Researcher: A binder here has to deal with a cluster of acidic side chains right beside a patch of prolines and other nonpolar residues. The target is a DUF433 domain-containing protein from Terriglobia, possibly just one domain of it, and the binder is an antibody Fv.

The target sequence is: MSDSEEVARAITRDPETMHGVPVFSGTRVPVQTLFECIEGGDSLAEFLEGFPTVSSDLAIDALEEAKHLLLARTS

The starting design is: VH: QVQLVQSGAEVKKPGASVKVSCKASGYTFFSYFISWVRQAPGQGIEWMGWINPKDGTTNYAQKVQGRVTMTTDRSTSTAYMDLRSLRSDDTAVYYCARSRFVKYGGIYYPLGIDVWGQGTTVTVSS VL: DVVMTQSPLSLPVTLGQPASISCRSSQSLEDELGQTNLNWFQQRPGQSPRRLIYKASYRSSGVPDRFSGSGSGTDFTLKISRVEAEDVGFYYCMQDLQDPFTFGGGTKVEIK

A model of the two together, with the target as the first chain:
Amino acid sequence: MSDSEEVARAITRDPETMHGVPVFSGTRVPVQTLFECIEGGDSLAEFLEGFPTVSSDLAIDALEEAKHLLLARTS
Amino acid sequence: QVQLVQSGAEVKKPGASVKVSCKASGYTFFSYFISWVRQAPGQGIEWMGWINPKDGTTNYAQKVQGRVTMTTDRSTSTAYMDLRSLRSDDTAVYYCARSRFVKYGGIYYPLGIDVWGQGTTVTVSS
Amino acid sequence: DVVMTQSPLSLPVTLGQPASISCRSSQSLEDELGQTNLNWFQQRPGQSPRRLIYKASYRSSGVPDRFSGSGSGTDFTLKISRVEAEDVGFYYCMQDLQDPFTFGGGTKVEIK
């Protein structure tokens, strides 16, 4: 595991969890499922109902992290 | 207000067909699957299959495979279940129900059945 | 197919007393995402089913907190902490782990 303090976030990777795919912290739910739901027409509330182990705060934190990374991109 | 409103009761003879409609409102129709279930008098609930309105993909229970066709009309937000070659043991209340799935890794994972139509009684008798 | 077995088939209860319904599956209902694909539905006389519990233990919106679900693996329980007159009807468990989705045979809850 890398330095946990610098990567301790709403999203974690652990080789022993889902073969190392990014999941919401404390769950086995891949972060990709949020985006698949949204792309399929679900609201955030509908995603949270379908994956109740993911808290609203976790989902919002993951979205904020993705937003930050996207907006910080330079070409 | 998510609603599923089904067509009215039908009385049919053995060998005929029935087509039940299910009009959806209050949500984005193509974003959810429609499941069909039935409940014979005094018996449990039996799943018949689902349809994905986005692409028309269907999955039918083996017991009705070959006799059922599920379709949708996105322009009217309506799902249809057509059951052919009716037998007396097809007498039941037929329900449509809204189903959620997420596709991950090429697999559909169910997220639940949340809203049911009011039911359509189909009676098959000679 | 996953076989769902409910007990009891008939459950006479006294108003205000607890009630408990058991459901067993022929295989584990855990999916690879760590969620348990077990649902409970209530069907009041003359009505369509409504969902009470999903993912084994989560109450659907609008469902009173006297209803609770528990269990994991293959053994599940629906509890009503204090039965009310409006709770009369049939209760069904359902698995949505894999096709075909299958229901338990139902439990009739009635006031004795």

Modeller: All the structures and outcomes here come from a structural model, so they are plausible predictions that remain unverified. H: and L: mark the heavy and light chains, each numbered sequentially, and residues without a prefix belong to the target. Each trial is compared with the reference, the best design up to that point.

Researcher: What does H:S31→D + H:Y104→W do, in CDR-H1 and CDR-H3?

Modeller: It is predicted to weaken binding. H:S31 hydrogen bonds to the backbone of G40, whereas aspartate finds no stable partner. H:Y104 lies against P30, Q32 and T33; the larger tryptophan keeps P30 and reaches M18 but leaves the helical Q32 and T33. Either substitution could be responsible, and neither is kept.

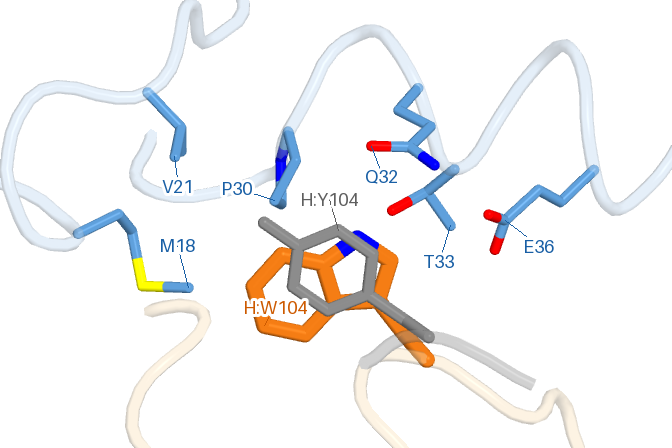
H:Y104→W near target M18, P30, Q32 and T33, with the old side chain gray, the new one orange and target residues blue. Only one of the repeated predictions is pictured each time, with dashes for its possible hydrogen bonds; a bond that most other predictions lack is treated as absent in the text.

Researcher: And H:S31→N + H:Y32→R, both in CDR-H1?

Modeller: That gives a predicted gain, and the pair enters the reference. Asparagine gives up the serine's hydrogen bond and only grazes G40 and G41. At H:32, a hydrogen bond from tyrosine to E46 becomes salt bridges from arginine to D42 and E46. Matching the acidic cluster with a positive charge is a plausible explanation, though neither substitution is tested alone.

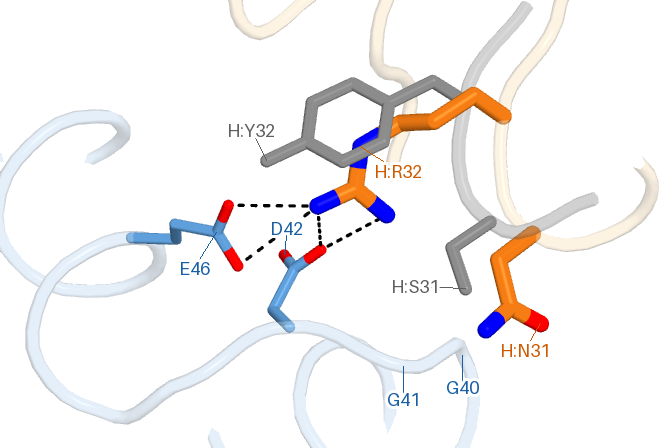
H:Y32→R and H:S31→N beside target G40, G41, D42 and E46.

Researcher: How does H:R100→K + H:Y104→R fare in CDR-H3?

Modeller: The predicted effect is strongly negative. In the reference, H:R100 forms salt bridges with D42 and E49, rests against E46 and hydrogen bonds to its backbone. Lysine keeps the charge without arginine's broad hydrogen-bonding group, while arginine at H:104 brings charge to a largely uncharged patch. Either may matter, but the variant has no reliable pose to examine.

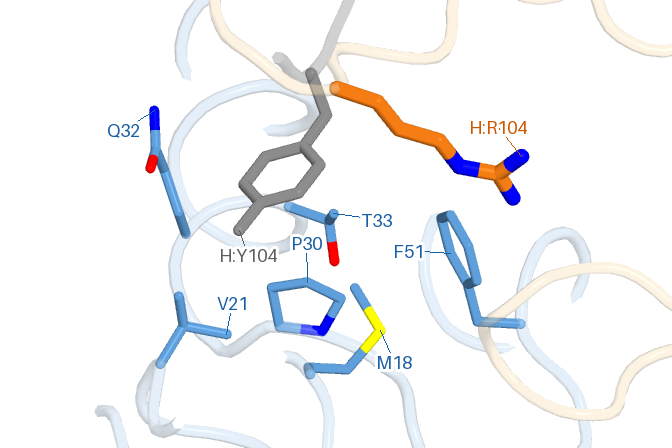
H:Y104→R laid onto the earlier design's pose, near target P30, Q32, T33 and F51.

Researcher: What about L:Y54→R, in the light-chain framework?

Modeller: Predicted binding is essentially unchanged, so tyrosine stays. Both residues lie against E49 and hydrogen bond to its backbone, and the arginine forms no salt bridge despite the nearby acid. Elsewhere, L:Q35 loses its hydrogen bond to the backbone of G50.

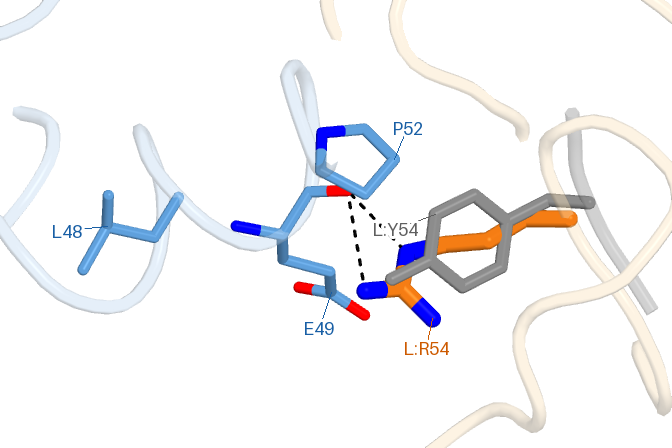
L:Y54→R beside target L48, E49 and P52.

Researcher: What happens with H:N31→D + L:L33→R, in CDR-H1 and CDR-L1?

Modeller: Together they are expected to reduce affinity, and both are dropped. Aspartate brushes G40 and G41 just as asparagine does. L:L33 sits against P30 and F51, whereas arginine touches M18 and P30 and leaves F51. H:Y104 also loses T33, and L:Y54 its backbone hydrogen bond to E49. Disturbed nonpolar packing could be the cause, but so could an extra acid near an acidic surface.

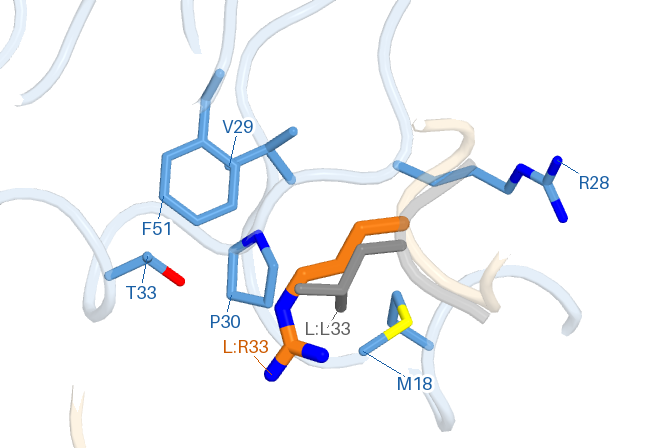
L:L33→R among target M18, P30, T33 and F51.

Researcher: What does H:R100→L do by itself?

Modeller: It brings a large predicted loss, and the model cannot place the binder with confidence. A leucine side chain can form neither the salt bridges to D42 and E49 nor a hydrogen bond to the E46 backbone. Since nothing else is substituted, this is the clearest evidence that the interface depends on this arginine.

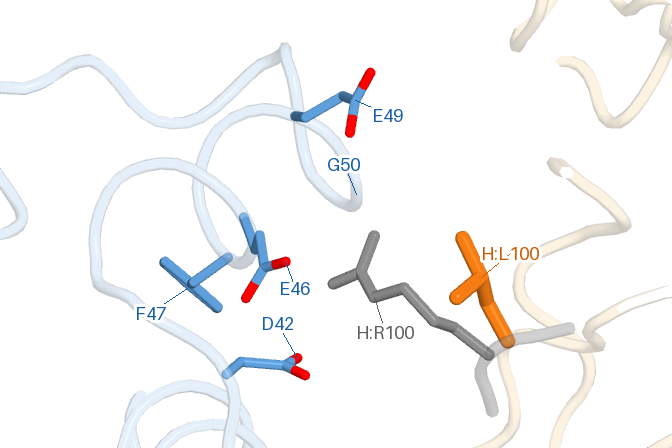
H:R100→L laid onto the earlier design's pose, beside target D42, E46 and E49.

Researcher: And L:D31→E, in CDR-L1?

Modeller: The predicted effect is neutral, so it is not kept. Neither acid makes lasting contact with the target. L:E32 picks up M18 and H:R100 loses its salt bridge to E49, with no evident net consequence.

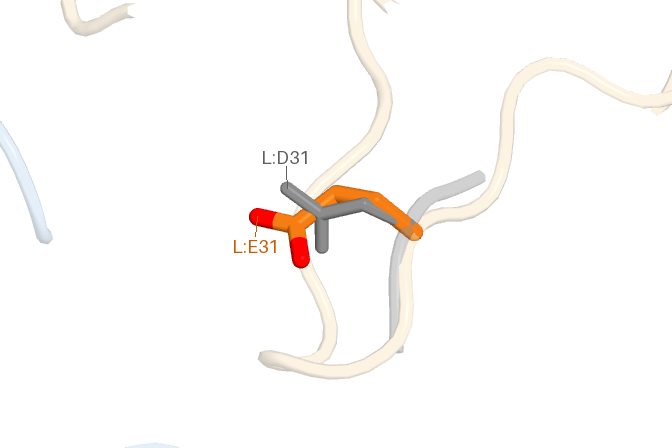
L:D31→E, with no target residue close enough to be drawn.

Researcher: How about H:R32→Q + H:Y104→E?

Modeller: This is predicted to weaken binding sharply, and no dependable pose emerges. Neutral glutamine cannot reproduce the salt bridges to D42 and E46, and glutamate replaces the ring on P30, Q32 and T33 with a negative charge. Both are plausible liabilities against an acidic target, but their shares cannot be separated.

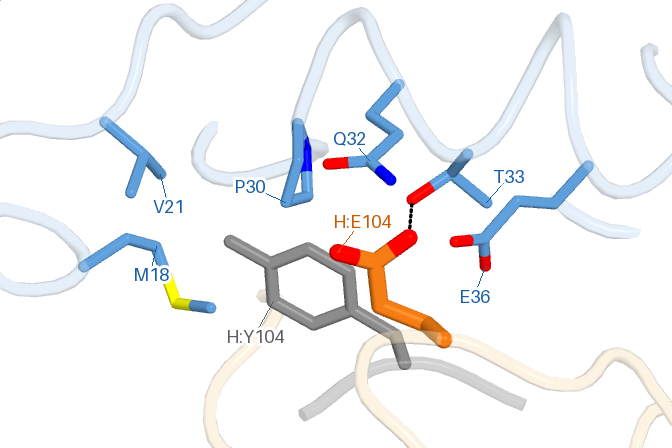
H:Y104→E near target P30, Q32, T33 and E36.

Researcher: What comes of L:G34→A, in CDR-L1?

Modeller: It is expected neither to help nor to hurt. Glycine only skims R28, while alanine's methyl group settles against it. That small addition is apparently worth little, and glycine remains.

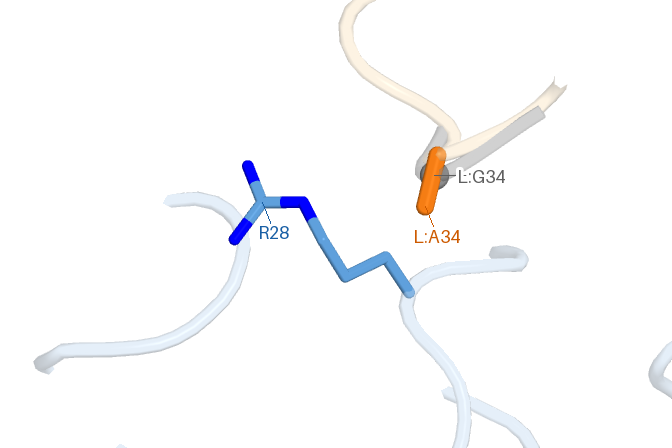
L:G34→A next to target R28.

Researcher: And H:Y104→F on its own?

Modeller: Predicted affinity stays about level. Phenylalanine keeps the tyrosine's contacts with P30, Q32 and T33 and adds V21, which suggests that the ring does the work and the hydroxyl is dispensable. The reference retains tyrosine.

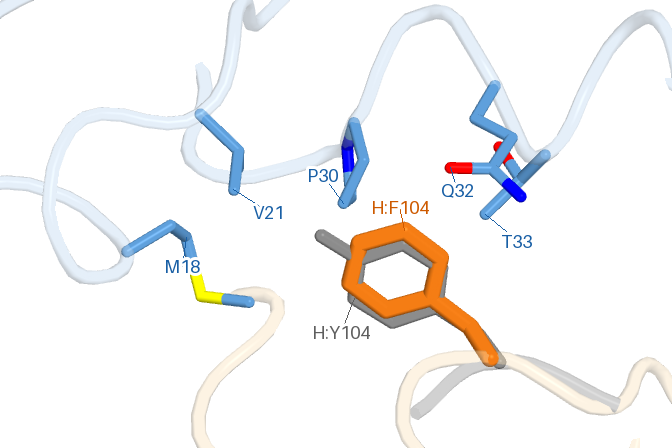
H:Y104→F among target V21, P30, Q32 and T33.

Researcher: What does L:Y58→W do in CDR-L2?

Modeller: There is no appreciable predicted change, and it is not adopted. Either aromatic side chain rests on P52. Aromatic rings generally pair well with proline, but the larger one finds no new partner here.

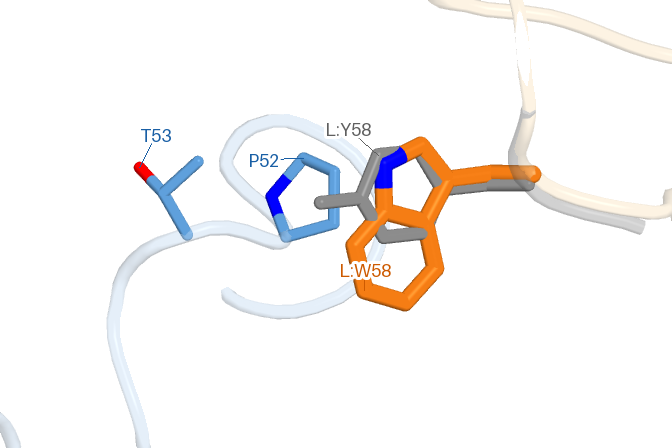
L:Y58→W beside target P52 and T53.

Researcher: How does H:N31→Q + H:R100→H compare?

Modeller: It is expected to hurt, so the reference stands. Glutamine stays at the fringe of G40 and G41. Histidine, shorter than arginine and mostly uncharged, hydrogen bonds to D42 but loses the salt bridges and the hold on E46. L:Q35 also loses its bond to G50. Given the result with leucine, H:100 is the likelier cause, though this pair does not isolate it.

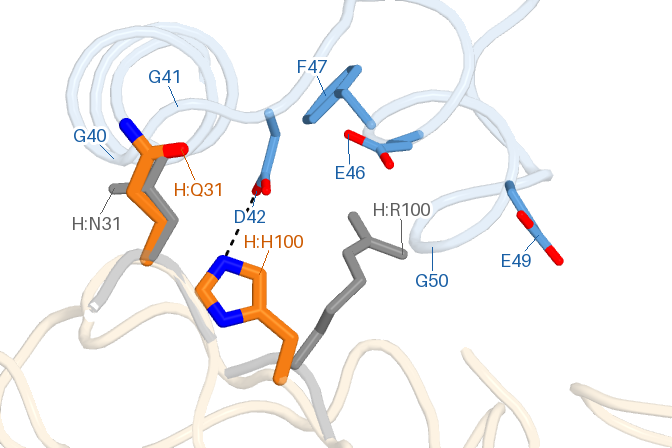
H:R100→H and H:N31→Q near target G40, G41, D42, E46 and E49.

Researcher: What about H:Y104→I + L:E30→Q?

Modeller: The result is a predicted loss, and neither is carried forward. L:30, in CDR-L1, has no persistent target contact as either residue. Isoleucine at H:104 keeps T33 but loses P30 and Q32, so a branched side chain seems to cover this patch less well than a flat ring. An indirect contribution from L:30 remains possible.

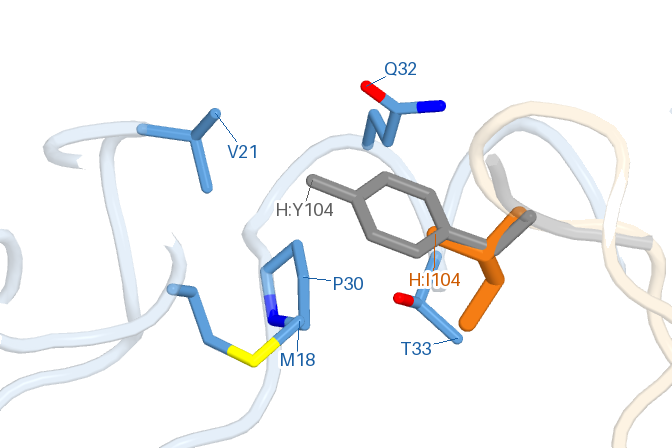
H:Y104→I near target P30, Q32 and T33.

Researcher: And L:K55→L, in CDR-L2?

Modeller: This is predicted to strengthen binding, and it joins the reference. Both side chains lie against P52, and leucine may suit that nonpolar ring better because it brings no charge to be shielded from water. H:Y104 also gains M18. However, H:R100 and the framework residue L:R51 both lose their salt bridges to E49, so the contacts only partly explain the result.

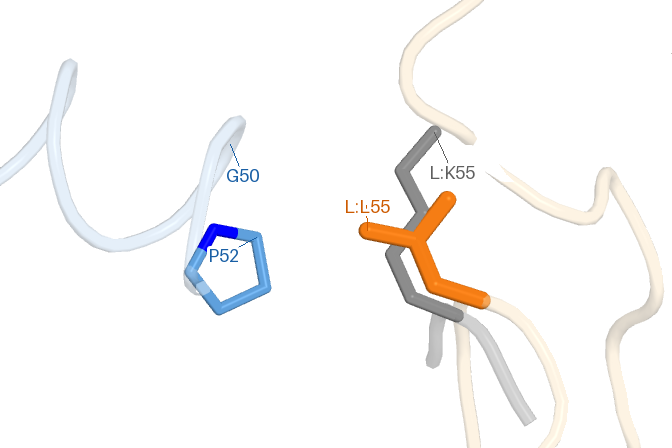
L:K55→L beside target G50 and P52.

Researcher: What is the effect of H:R32→M + H:Y104→G?

Modeller: The pair is expected to reduce affinity greatly, and the binder's placement becomes uncertain. Methionine has no charge to offer D42 and E46. Glycine removes the whole side chain that covers M18, P30, Q32 and T33, and may loosen the loop too. The loss cannot be assigned to either alone.

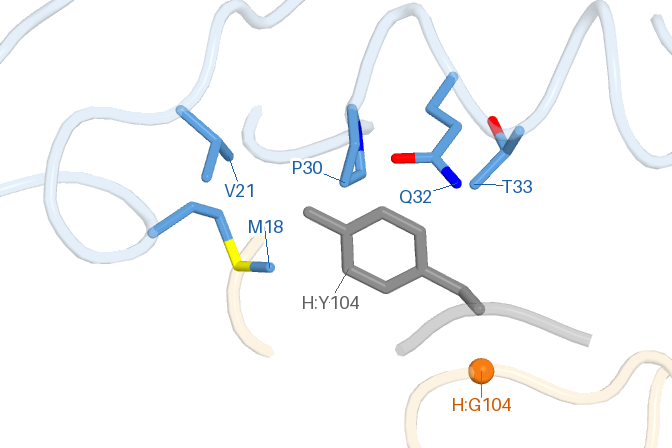
H:Y104→G laid onto the earlier design's pose, near target M18, P30, Q32 and T33.

Researcher: How does L:E32→M fare in CDR-L1?

Modeller: Predicted binding hardly moves, and glutamate stays. L:E32 hydrogen bonds to R28 through its own backbone, whereas methionine makes only glancing contact with M18 and R28. H:Y104 and L:L33 both lose M18. The acidic side chain therefore seems unnecessary here.

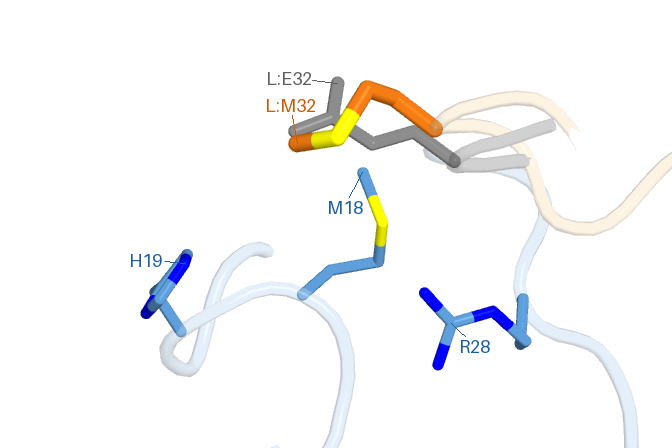
L:E32→M near target M18, H19 and R28.

Researcher: And L:E32→M + L:L33→F?

Modeller: That combination is expected to enhance affinity, and it becomes the reference. Methionine now lies against M18 and retains the backbone hydrogen bond to R28. Phenylalanine keeps the leucine's contacts with P30 and F51 and trades M18 for T33, plausibly filling the patch better. Since methionine alone makes no predicted difference, the gain appears to need phenylalanine, though the two may cooperate.

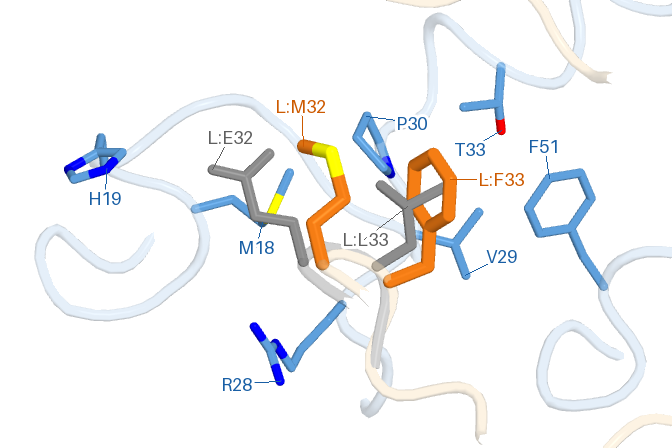
L:L33→F and L:E32→M among target M18, R28, P30, T33 and F51.

Researcher: Which design comes out best overall?

Modeller: The one carrying H:S31→N + H:Y32→R + L:E32→M + L:L33→F + L:K55→L. It is predicted to bind much more strongly than the starting design, with moderate confidence in the modelled interface.

Its sequence is: VH: QVQLVQSGAEVKKPGASVKVSCKASGYTFFNRFISWVRQAPGQGIEWMGWINPKDGTTNYAQKVQGRVTMTTDRSTSTAYMDLRSLRSDDTAVYYCARSRFVKYGGIYYPLGIDVWGQGTTVTVSS VL: DVVMTQSPLSLPVTLGQPASISCRSSQSLEDMFGQTNLNWFQQRPGQSPRRLIYLASYRSSGVPDRFSGSGSGTDFTLKISRVEAEDVGFYYCMQDLQDPFTFGGGTKVEIK

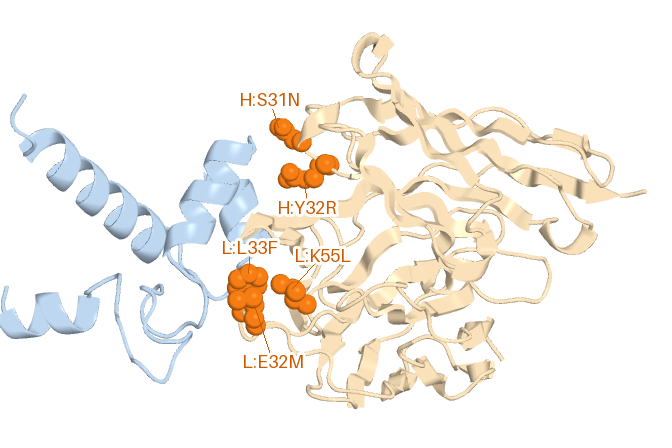
The whole final complex, with the target pale blue, the binder pale orange and side chains that differ from the start shown as orange spheres.

Researcher: So what does this target want from a binder?

Modeller: The predictions favor arginines at H:32 and H:100, facing D42 and E46, with the firmest evidence for H:100. Over P30 and T33 they favor aromatic rings: tyrosine or phenylalanine at H:104, and phenylalanine at L:33 alongside methionine at L:32. At P52 they prefer leucine to lysine at L:55, next to an aromatic L:58.

H:V102, H:L111 and L:Q35 also surround F51, and L:Q35 and L:Y54 hydrogen bond to the backbone of G50 and E49, respectively. Of these, only L:54 is varied, and it tolerates arginine. Salt bridges to E49 appear dispensable.

The predictions argue against replacing H:R100 and, less directly because those substitutions come in pairs, against losing the charge at H:32, putting an acid at H:31, placing charge at H:104 or L:33, or swapping the H:104 ring for tryptophan, isoleucine or glycine. They favor positive charge aimed at D42 and E46, and well-fitted nonpolar side chains on P30, F51 and P52.